The target, small ribosomal subunit protein bS20 from Thermomicrobium roseum: MPNTKSAARALRRSERRRLRNRMWRSMARTFIKKARKLMEAGDLEAAARVIGDAISTLDRAAAKGAIHKNNAARRKSRLMKRFNALVKARLQQGQEQST

The starting design, a minibinder of 90 residues: MSREVIRRALRRAFRRIGPERRREIRRALRSGDVEEQRRAIDVLRDEAREIAREEGDAPASLIMAVLNYKTKGEREIAIRFLLSVLDELQ

Structure prediction before any mutation:
Amino acid sequence: MPNTKSAARALRRSERRRLRNRMWRSMARTFIKKARKLMEAGDLEAAARVIGDAISTLDRAAAKGAIHKNNAARRKSRLMKRFNALVKARLQQGQEQST
Amino acid sequence: MSREVIRRALRRAFRRIGPERRREIRRALRSGDVEEQRRAIDVLRDEAREIAREEGDAPASLIMAVLNYKTKGEREIAIRFLLSVLDELQ
């Protein structure tokens, strides 16, 4: 039978890793939510800053193994797609106004 | 407000690439050739990545939001805006 001290150490390592991964995922979710709220409010400059934080957090979370790289890429893509569309709409409104 | 911030970020990107390269980009964007326009936009995308490295993600995200498009209509909006910024620098 395996040594119970070895099993206990393995369990503590797994618990620490699980907590760390949960923290990374929670941080990413928080920045994504904040970015979405700022976009809904029309504050695209503030949204751009928070999107930077969301992207950095997603990249770090993937590097730490807290989320899969494909999951991080998909979340970044969806966030950027919405932001890009809102910026384009703002540009079009300004161009129409100037004619 | 947001429009002016985007213009300022683009002026910065255009200044980094220099006046000779800006003239080439302006010519390419006016050419009506989709492939020449795409190549010119790619140069600006590369510059946005340089800005992200030096100044953070916010300016780069605004520039990339202009440069990334999914439809012909979005591309036309982007090109018209880029040319208006280039005209200010001439």

The site lies across two helical stretches of the target, one carrying E45, A48, R49 and G52, the other F83, N84, V87, K88, L91, Q92 and Q95. The binder's fourth helix spans the two, with D57, A58, L62, A65 and V66 facing the target. Its fifth helix meets the target from K88 to Q95, and its N-terminal end also touches the site. Every structure and every effect on binding described here is computed, and none is measured. Each mutation is made in the binder, on the working design, meaning the best one so far.

What happens if we change D to R at position 57, reversing a charge on the fourth helix?

Result: The design ranks about the same as the start. Aspartate and arginine both rest against target G52, and neither has a charged partner. Elsewhere, binder S2 comes against target R90, while binder V66 loses a backbone hydrogen bond to target K88. The start remains the working design.

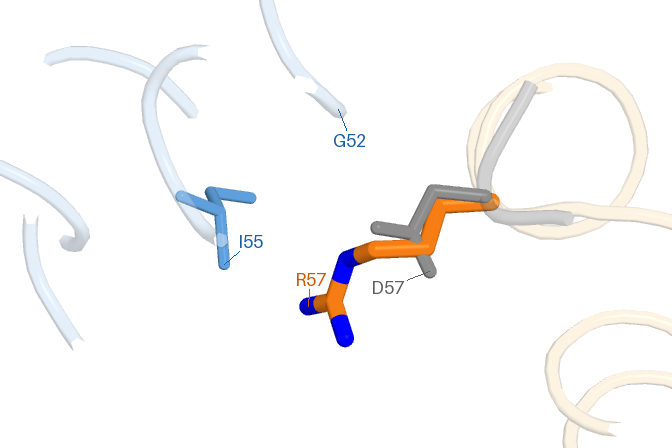
D to R at position 57 near target G52 and I55, with the old side chain in gray, the new one in orange and target residues in blue. Each close-up shows one of several predicted models, with close polar atoms joined by dashes; the text follows the consensus of the predictions, so the two can differ.

What about two mutations together, R to N at position 3 in the N-terminal loop and L to I at position 62 in the fourth helix?

Result: The pair is predicted to stabilize the complex greatly. Binder R3 lies against target G94, whereas N3 forms a hydrogen bond to the backbone of target R90. Binder L62 presses on target A48 and F83, whereas I62 only grazes L44, E45, F83 and V87. Binder I6 also gains contact with target L44, and binder E74 forms a salt bridge with target K88, which loses its backbone hydrogen bonds with binder A65 and V66. This comparison cannot divide the credit between the mutations. Both enter the working design.

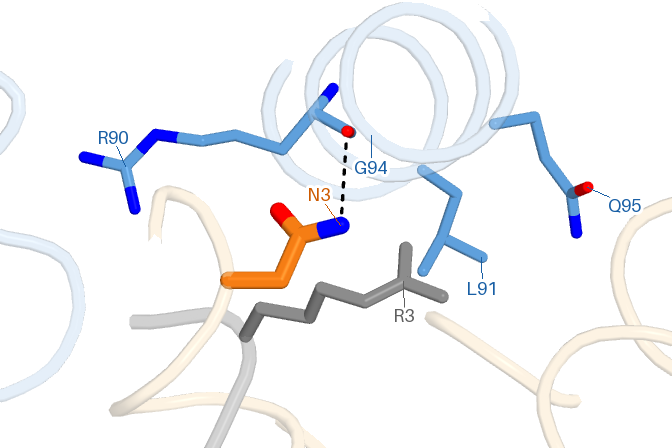
R to N at position 3, with target R90, L91, G94 and Q95.

Suppose we keep binder N3 and change I to L at position 62. Does the choice of isomer matter?

Result: Leucine ranks worse. It settles against target F83 alone, giving up isoleucine's light touches on L44, E45 and V87. The two side chains have the same size and similar hydrophobicity, so shape is the likely cause: isoleucine branches closer to the backbone, which may suit this surface. Binder I62 thus has value of its own, and it stays.

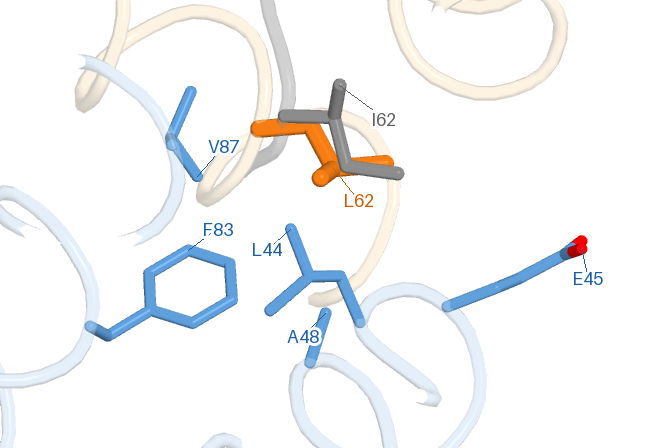
I to L at position 62, among target L44, E45, A48, F83 and V87.

How does the fifth helix respond to R to L at position 80?

Result: The mutation is predicted to destabilize the complex severely. Binder R80 only brushes target Q95, yet with leucine the binder cannot be placed reliably on the target. A long, charged side chain has become a shorter, nonpolar one, but so faint a contact does not explain so large an effect. We keep arginine.

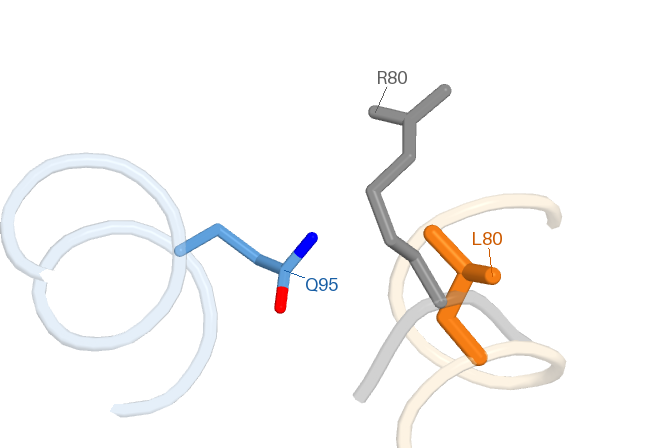
R to L at position 80, beside target Q95.

What does one extra carbon do, in V to L at position 66?

Result: This design ranks far worse. Binder V66, at the end of the fourth helix, sits against target L91, and the leucine variant gives no dependable model of the complex. Perhaps the spacing here suits a short hydrophobic side chain and cannot take a longer one, though there are no new contacts to check that against. Valine stays.

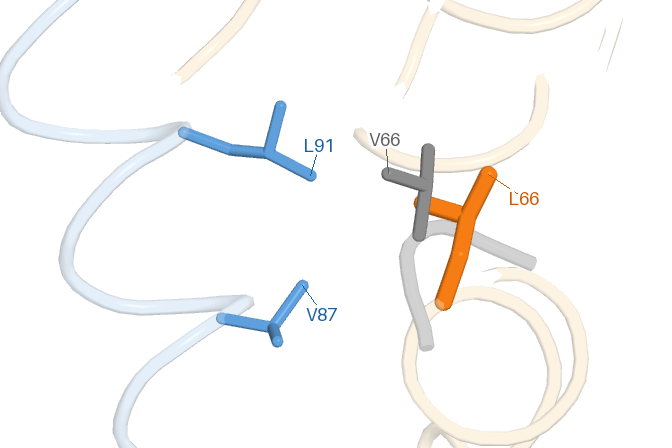
V to L at position 66, with target V87 and L91.

With N3 and I62 in the binder, what do we expect from D to R at position 57?

Result: Here the mutation is predicted to stabilize the complex. In the working design D57 has no consistent partner, while R57 forms a hydrogen bond to the backbone of target G52. Binder N68 also comes against target N84. Arginine is long and can donate hydrogen bonds, which probably lets it reach a group that aspartate cannot use. Since the same mutation is neutral in the starting design, its value seems to depend on the rest of the binder. R57 joins the working design.

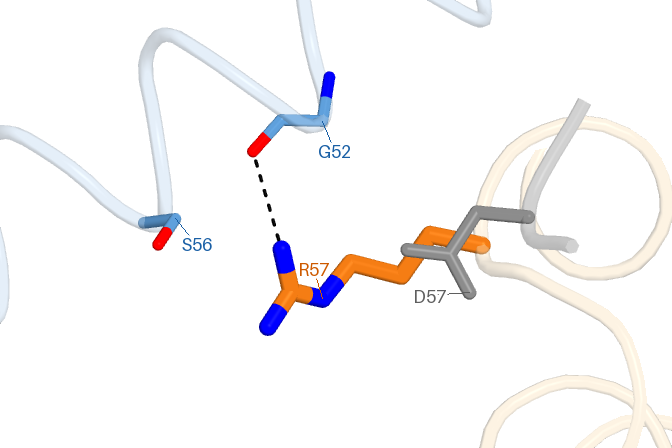
D to R at position 57, near target G52 and S56.

What if we add a hydroxyl group, with A to S at position 65?

Result: Serine ranks worse. Like alanine, it lies against target F83, N84 and V87, and it adds a hydrogen bond to N84, but binder N68 loses its own contact with that residue. A hydroxyl must shed water to enter a partly hydrophobic patch, so the new bond may at best repay that cost. Alanine is retained.

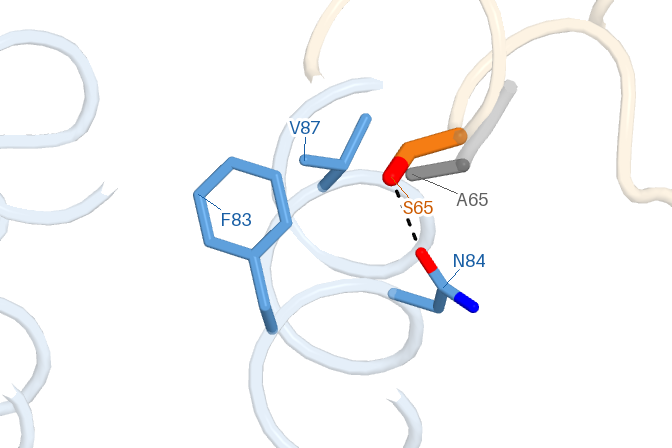
A to S at position 65, facing target F83, N84 and V87.

And how does A to L at position 65 compare with the working design?

Result: A large destabilization of the complex is predicted. Binder A65 fits against target F83, N84 and V87 with just a methyl group, and with leucine no trustworthy bound arrangement emerges. The likely reading is that the helices approach too closely here for a bulky side chain, even a hydrophobic one. We stay with alanine.

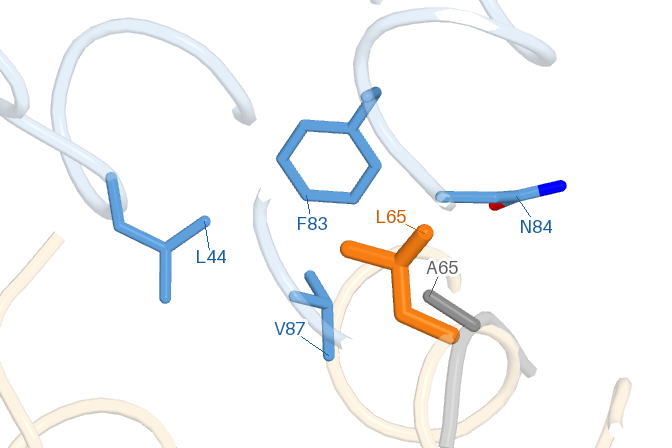
A to L at position 65, with the variant laid onto the earlier design's pose beside target L44, F83, N84 and V87.

What follows from R to H at position 80?

Result: The design ranks worse. In the current working design, binder R80 both touches target Q95 and forms a hydrogen bond with it. Histidine keeps the touch without the bond, perhaps because it is shorter. That loss may contribute in this design, though it does not show that the bond is always needed. Arginine remains.

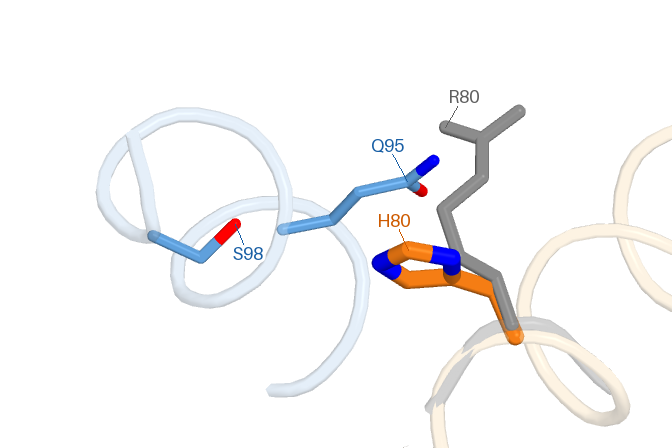
R to H at position 80, with target Q95 and S98.

How does an aromatic ring fare, in I to Y at position 62?

Result: Tyrosine is predicted to destabilize the complex strongly. Where isoleucine skims target A48, F83 and V87, tyrosine presses on A48 and F83 and forms a hydrogen bond to the backbone of target L44. Binder R57 also reaches target I55. However, binder I6 loses target L44, and binder R8 loses its salt bridge with target E45. The ring seems to win its local contacts by displacing the binder's first helix. We keep I62.

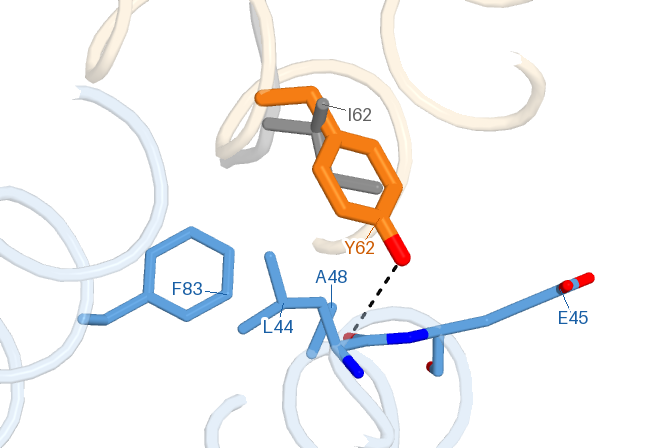
I to Y at position 62, among target L44, E45, A48 and F83.

One helical turn away, what is the effect of A to L at position 58?

Result: It ranks far worse. Binder A58 nestles against target A48 and R49, while leucine contacts A48, M80 and F83. The surrounding interface rearranges: binder I6 leaves target L44 and L91 for V87, binder A65 loses target F83, and binder S61 gains a hydrogen bond to target N84. Binder R57 also ends up near target K76, another positive charge. The larger side chain apparently pushes the binder into a less favorable position, so alanine stays.

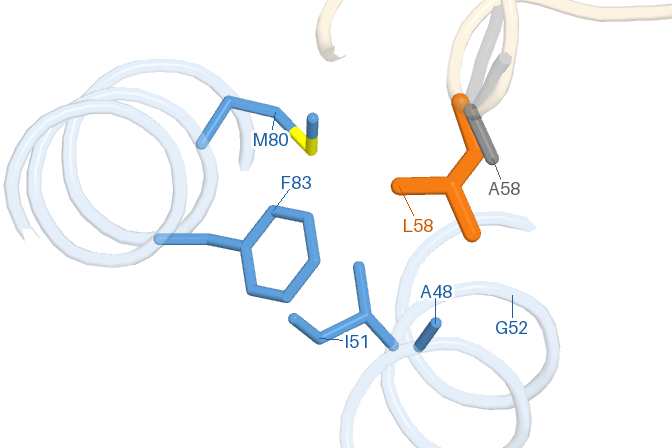
A to L at position 58, with the old binder laid onto the new pose and target A48, I51, G52, M80 and F83 drawn.

Back on the fifth helix, what comes of I to W at position 77?

Result: The complex is predicted to be much less stable. Binder I77 lies against target L91, Q92 and Q95. Tryptophan keeps the glutamines but loses L91, the hydrophobic member of the group. Its broad, rigid ring probably cannot tuck in where an aliphatic chain can. The working design keeps isoleucine.

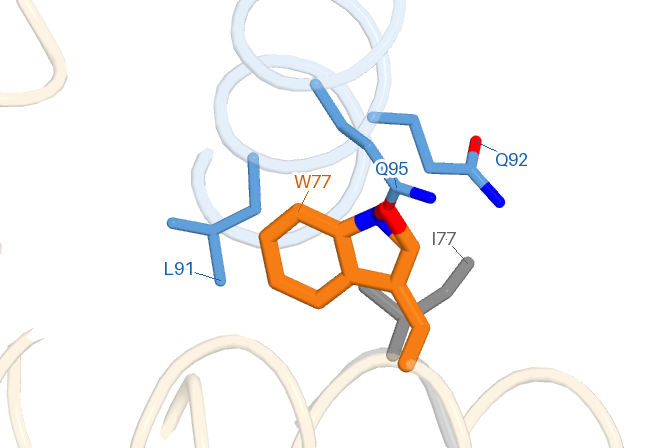
I to W at position 77, with target L91, Q92 and Q95.

What would you predict for S to I at position 61, on the fourth helix?

Result: This design ranks far better. Binder S61 makes only glancing contact with target F83, whereas isoleucine fits against I51, M80 and F83, a hydrophobic patch formed by both of the target's helical stretches. Replacing a small polar group with a larger nonpolar one plausibly fills spare room and shields that patch from water. I61 is carried forward in the working design.

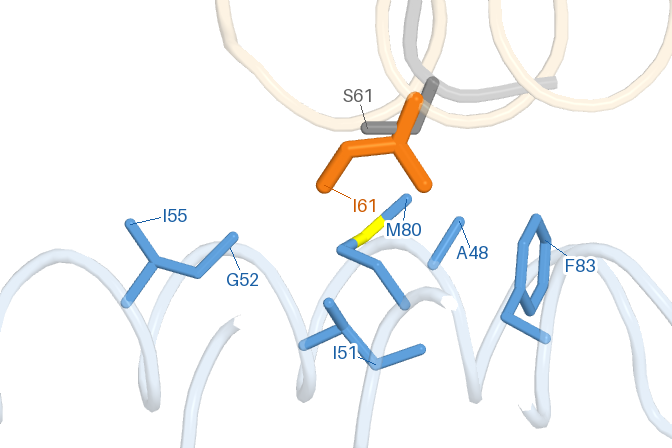
S to I at position 61, among target A48, I51, G52, I55, M80 and F83.

What happens at the N-terminus with M to P at position 1?

Result: The ranking is essentially unchanged. Neither methionine nor proline holds a lasting contact with the target, so this loop position probably has little say in the interface. The working design retains methionine.

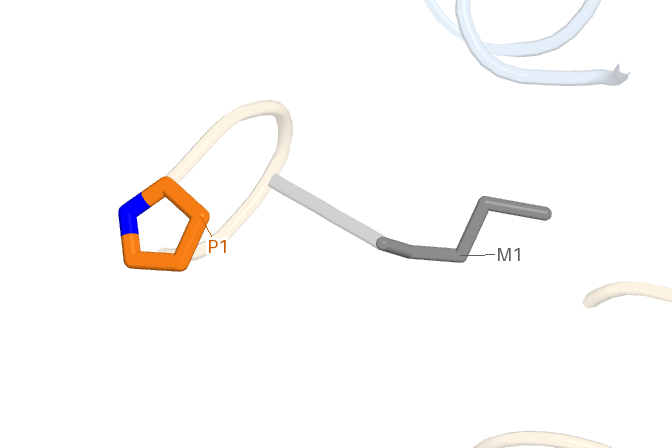
M to P at position 1, with the old binder laid onto the new pose and no target residue close enough to be drawn.

How does an unbranched side chain do, in I to M at position 77?

Result: Predicted stability stays about level. Methionine preserves isoleucine's contacts with target L91, Q92 and Q95, and a backbone hydrogen bond to Q95 appears. Unlike tryptophan, this flexible chain still reaches L91, which supports the idea that the hydrophobic contact is what counts. With no clear gain, binder I77 stays.

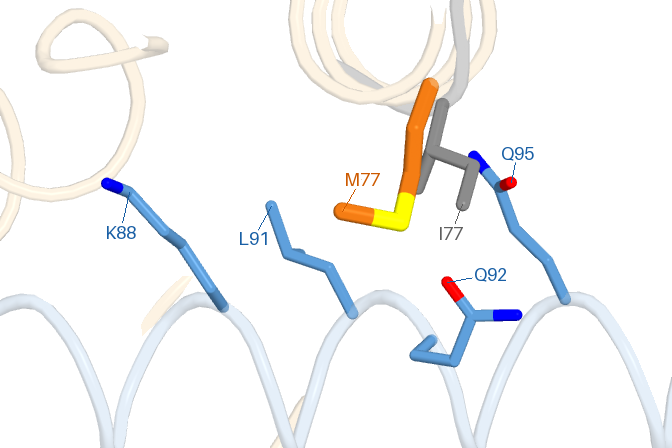
I to M at position 77, near target K88, L91, Q92 and Q95.

Now that the binder carries I61, where does A to S at position 65 rank?

Result: It ranks about even with the working design. Serine keeps alanine's packing against target F83 and V87 and meets N84 through a hydrogen bond. The earlier penalty is absent, possibly because binder I61 steadies the neighboring turn of the helix. In neither setting does the added bond bring a net benefit, and we keep alanine.

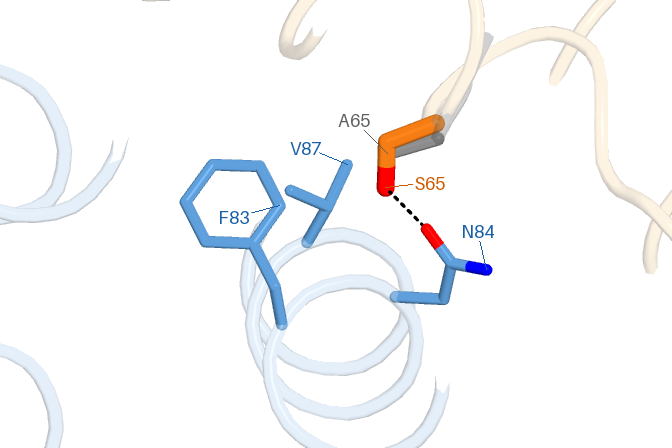
A to S at position 65, beside target F83, N84 and V87.

What should we expect from R to P at position 80?

Result: There is no appreciable change in rank. Binder R80 forms a hydrogen bond to target Q95, proline has no persistent contact, and binder I77 loses its touch on Q95 too. Those contacts appear dispensable in this working design. Proline usually strains a helix, and the contacts do not explain why it is tolerated when leucine and histidine are not, although both of those designs lack binder I61. Arginine is kept.

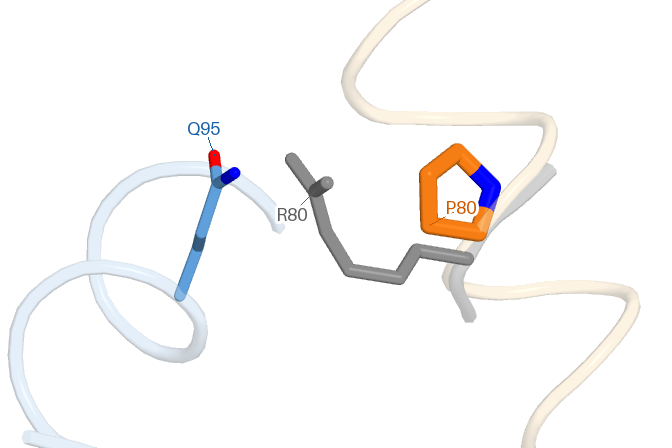
R to P at position 80, next to target Q95.

How does the complex respond to I to Y at position 61?

Result: Tyrosine is predicted to leave its stability much the same. It shares isoleucine's contacts with target I51 and M80 and trades F83 for G52 and I55, while binder R57 gains a hydrogen bond to target S56. This patch seems broad enough to take a large side chain in more than one way, in contrast to the space at binder position 62. Isoleucine remains.

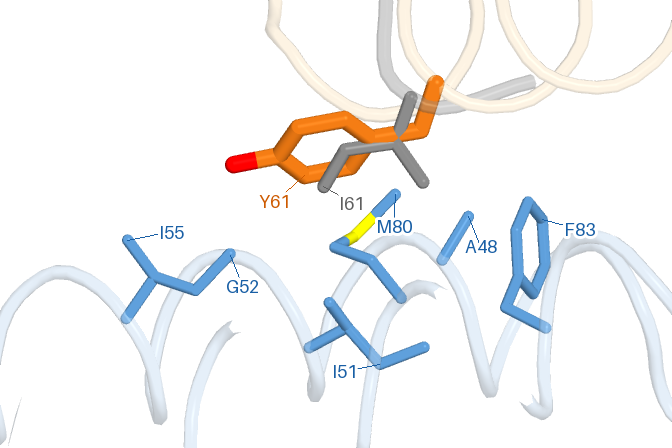
I to Y at position 61, with target A48, I51, G52, I55, M80 and F83.

What if we exchange one positive side chain for another, R to K at position 57?

Result: The two designs rank about equally. By now binder R57 lies along target G52, I55 and S56 and forms a salt bridge with target D59. Lysine keeps only the contacts with G52 and I55, which suggests that a long, positive side chain covering this surface matters more than the particular salt bridge. We keep arginine.

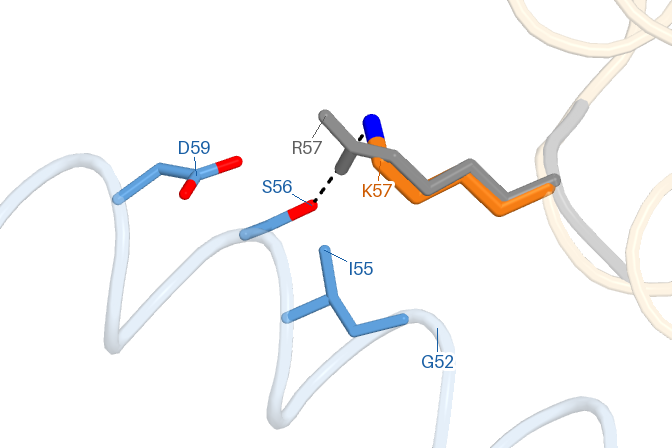
R to K at position 57, near target G52, I55, S56 and D59.

The best design overall is therefore: MSNEVIRRALRRAFRRIGPERRREIRRALRSGDVEEQRRAIDVLRDEAREIAREEGRAPAIIIMAVLNYKTKGEREIAIRFLLSVLDELQ

It carries R to N at position 3, D to R at position 57, S to I at position 61 and L to I at position 62. It ranks far better than the start, and its interface is predicted with confidence.

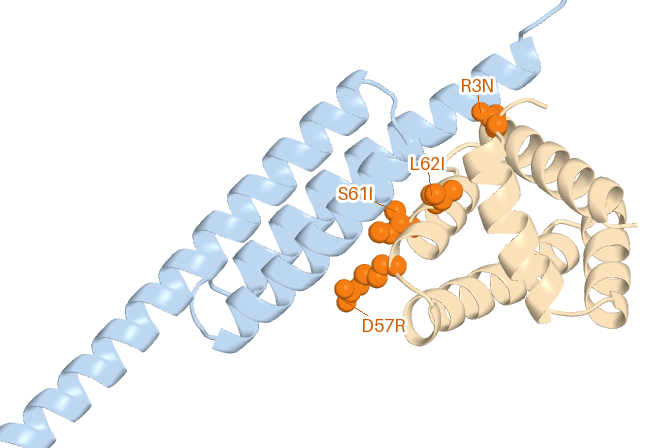
The whole final complex, with the target in pale blue, the binder in pale orange and the side chains that differ from the start as orange spheres.

So what does this target want from a binder? The predictions favor a fourth helix with a hydrophobic face whose side chains are sized to the room available. Binder position 61 does best with a large residue, isoleucine or tyrosine, against target I51 and M80. Position 62 prefers isoleucine to leucine or tyrosine beside target A48 and F83. Positions 58 and 65 favor alanine, with serine at 65 at best neutral, and position 66 favors valine over leucine against target L91. On the fifth helix, position 77 suits isoleucine or methionine, joining binder I6, V66 and F81 around that same target leucine.

Around this core, the predictions favor a long, positive residue at binder position 57, lying over target G52 and I55. The best model also pairs binder R8 with target E45 and binder E74 with target K88, though no mutation tests these salt bridges directly, and the contribution of binder N3 is never isolated. Arginine is the safest choice at position 80, for reasons the contacts leave unclear. The things to avoid are added bulk at binder positions 58, 62, 65 and 66, a large ring at 77, and the assumption that an extra hydrogen bond must improve predicted binding.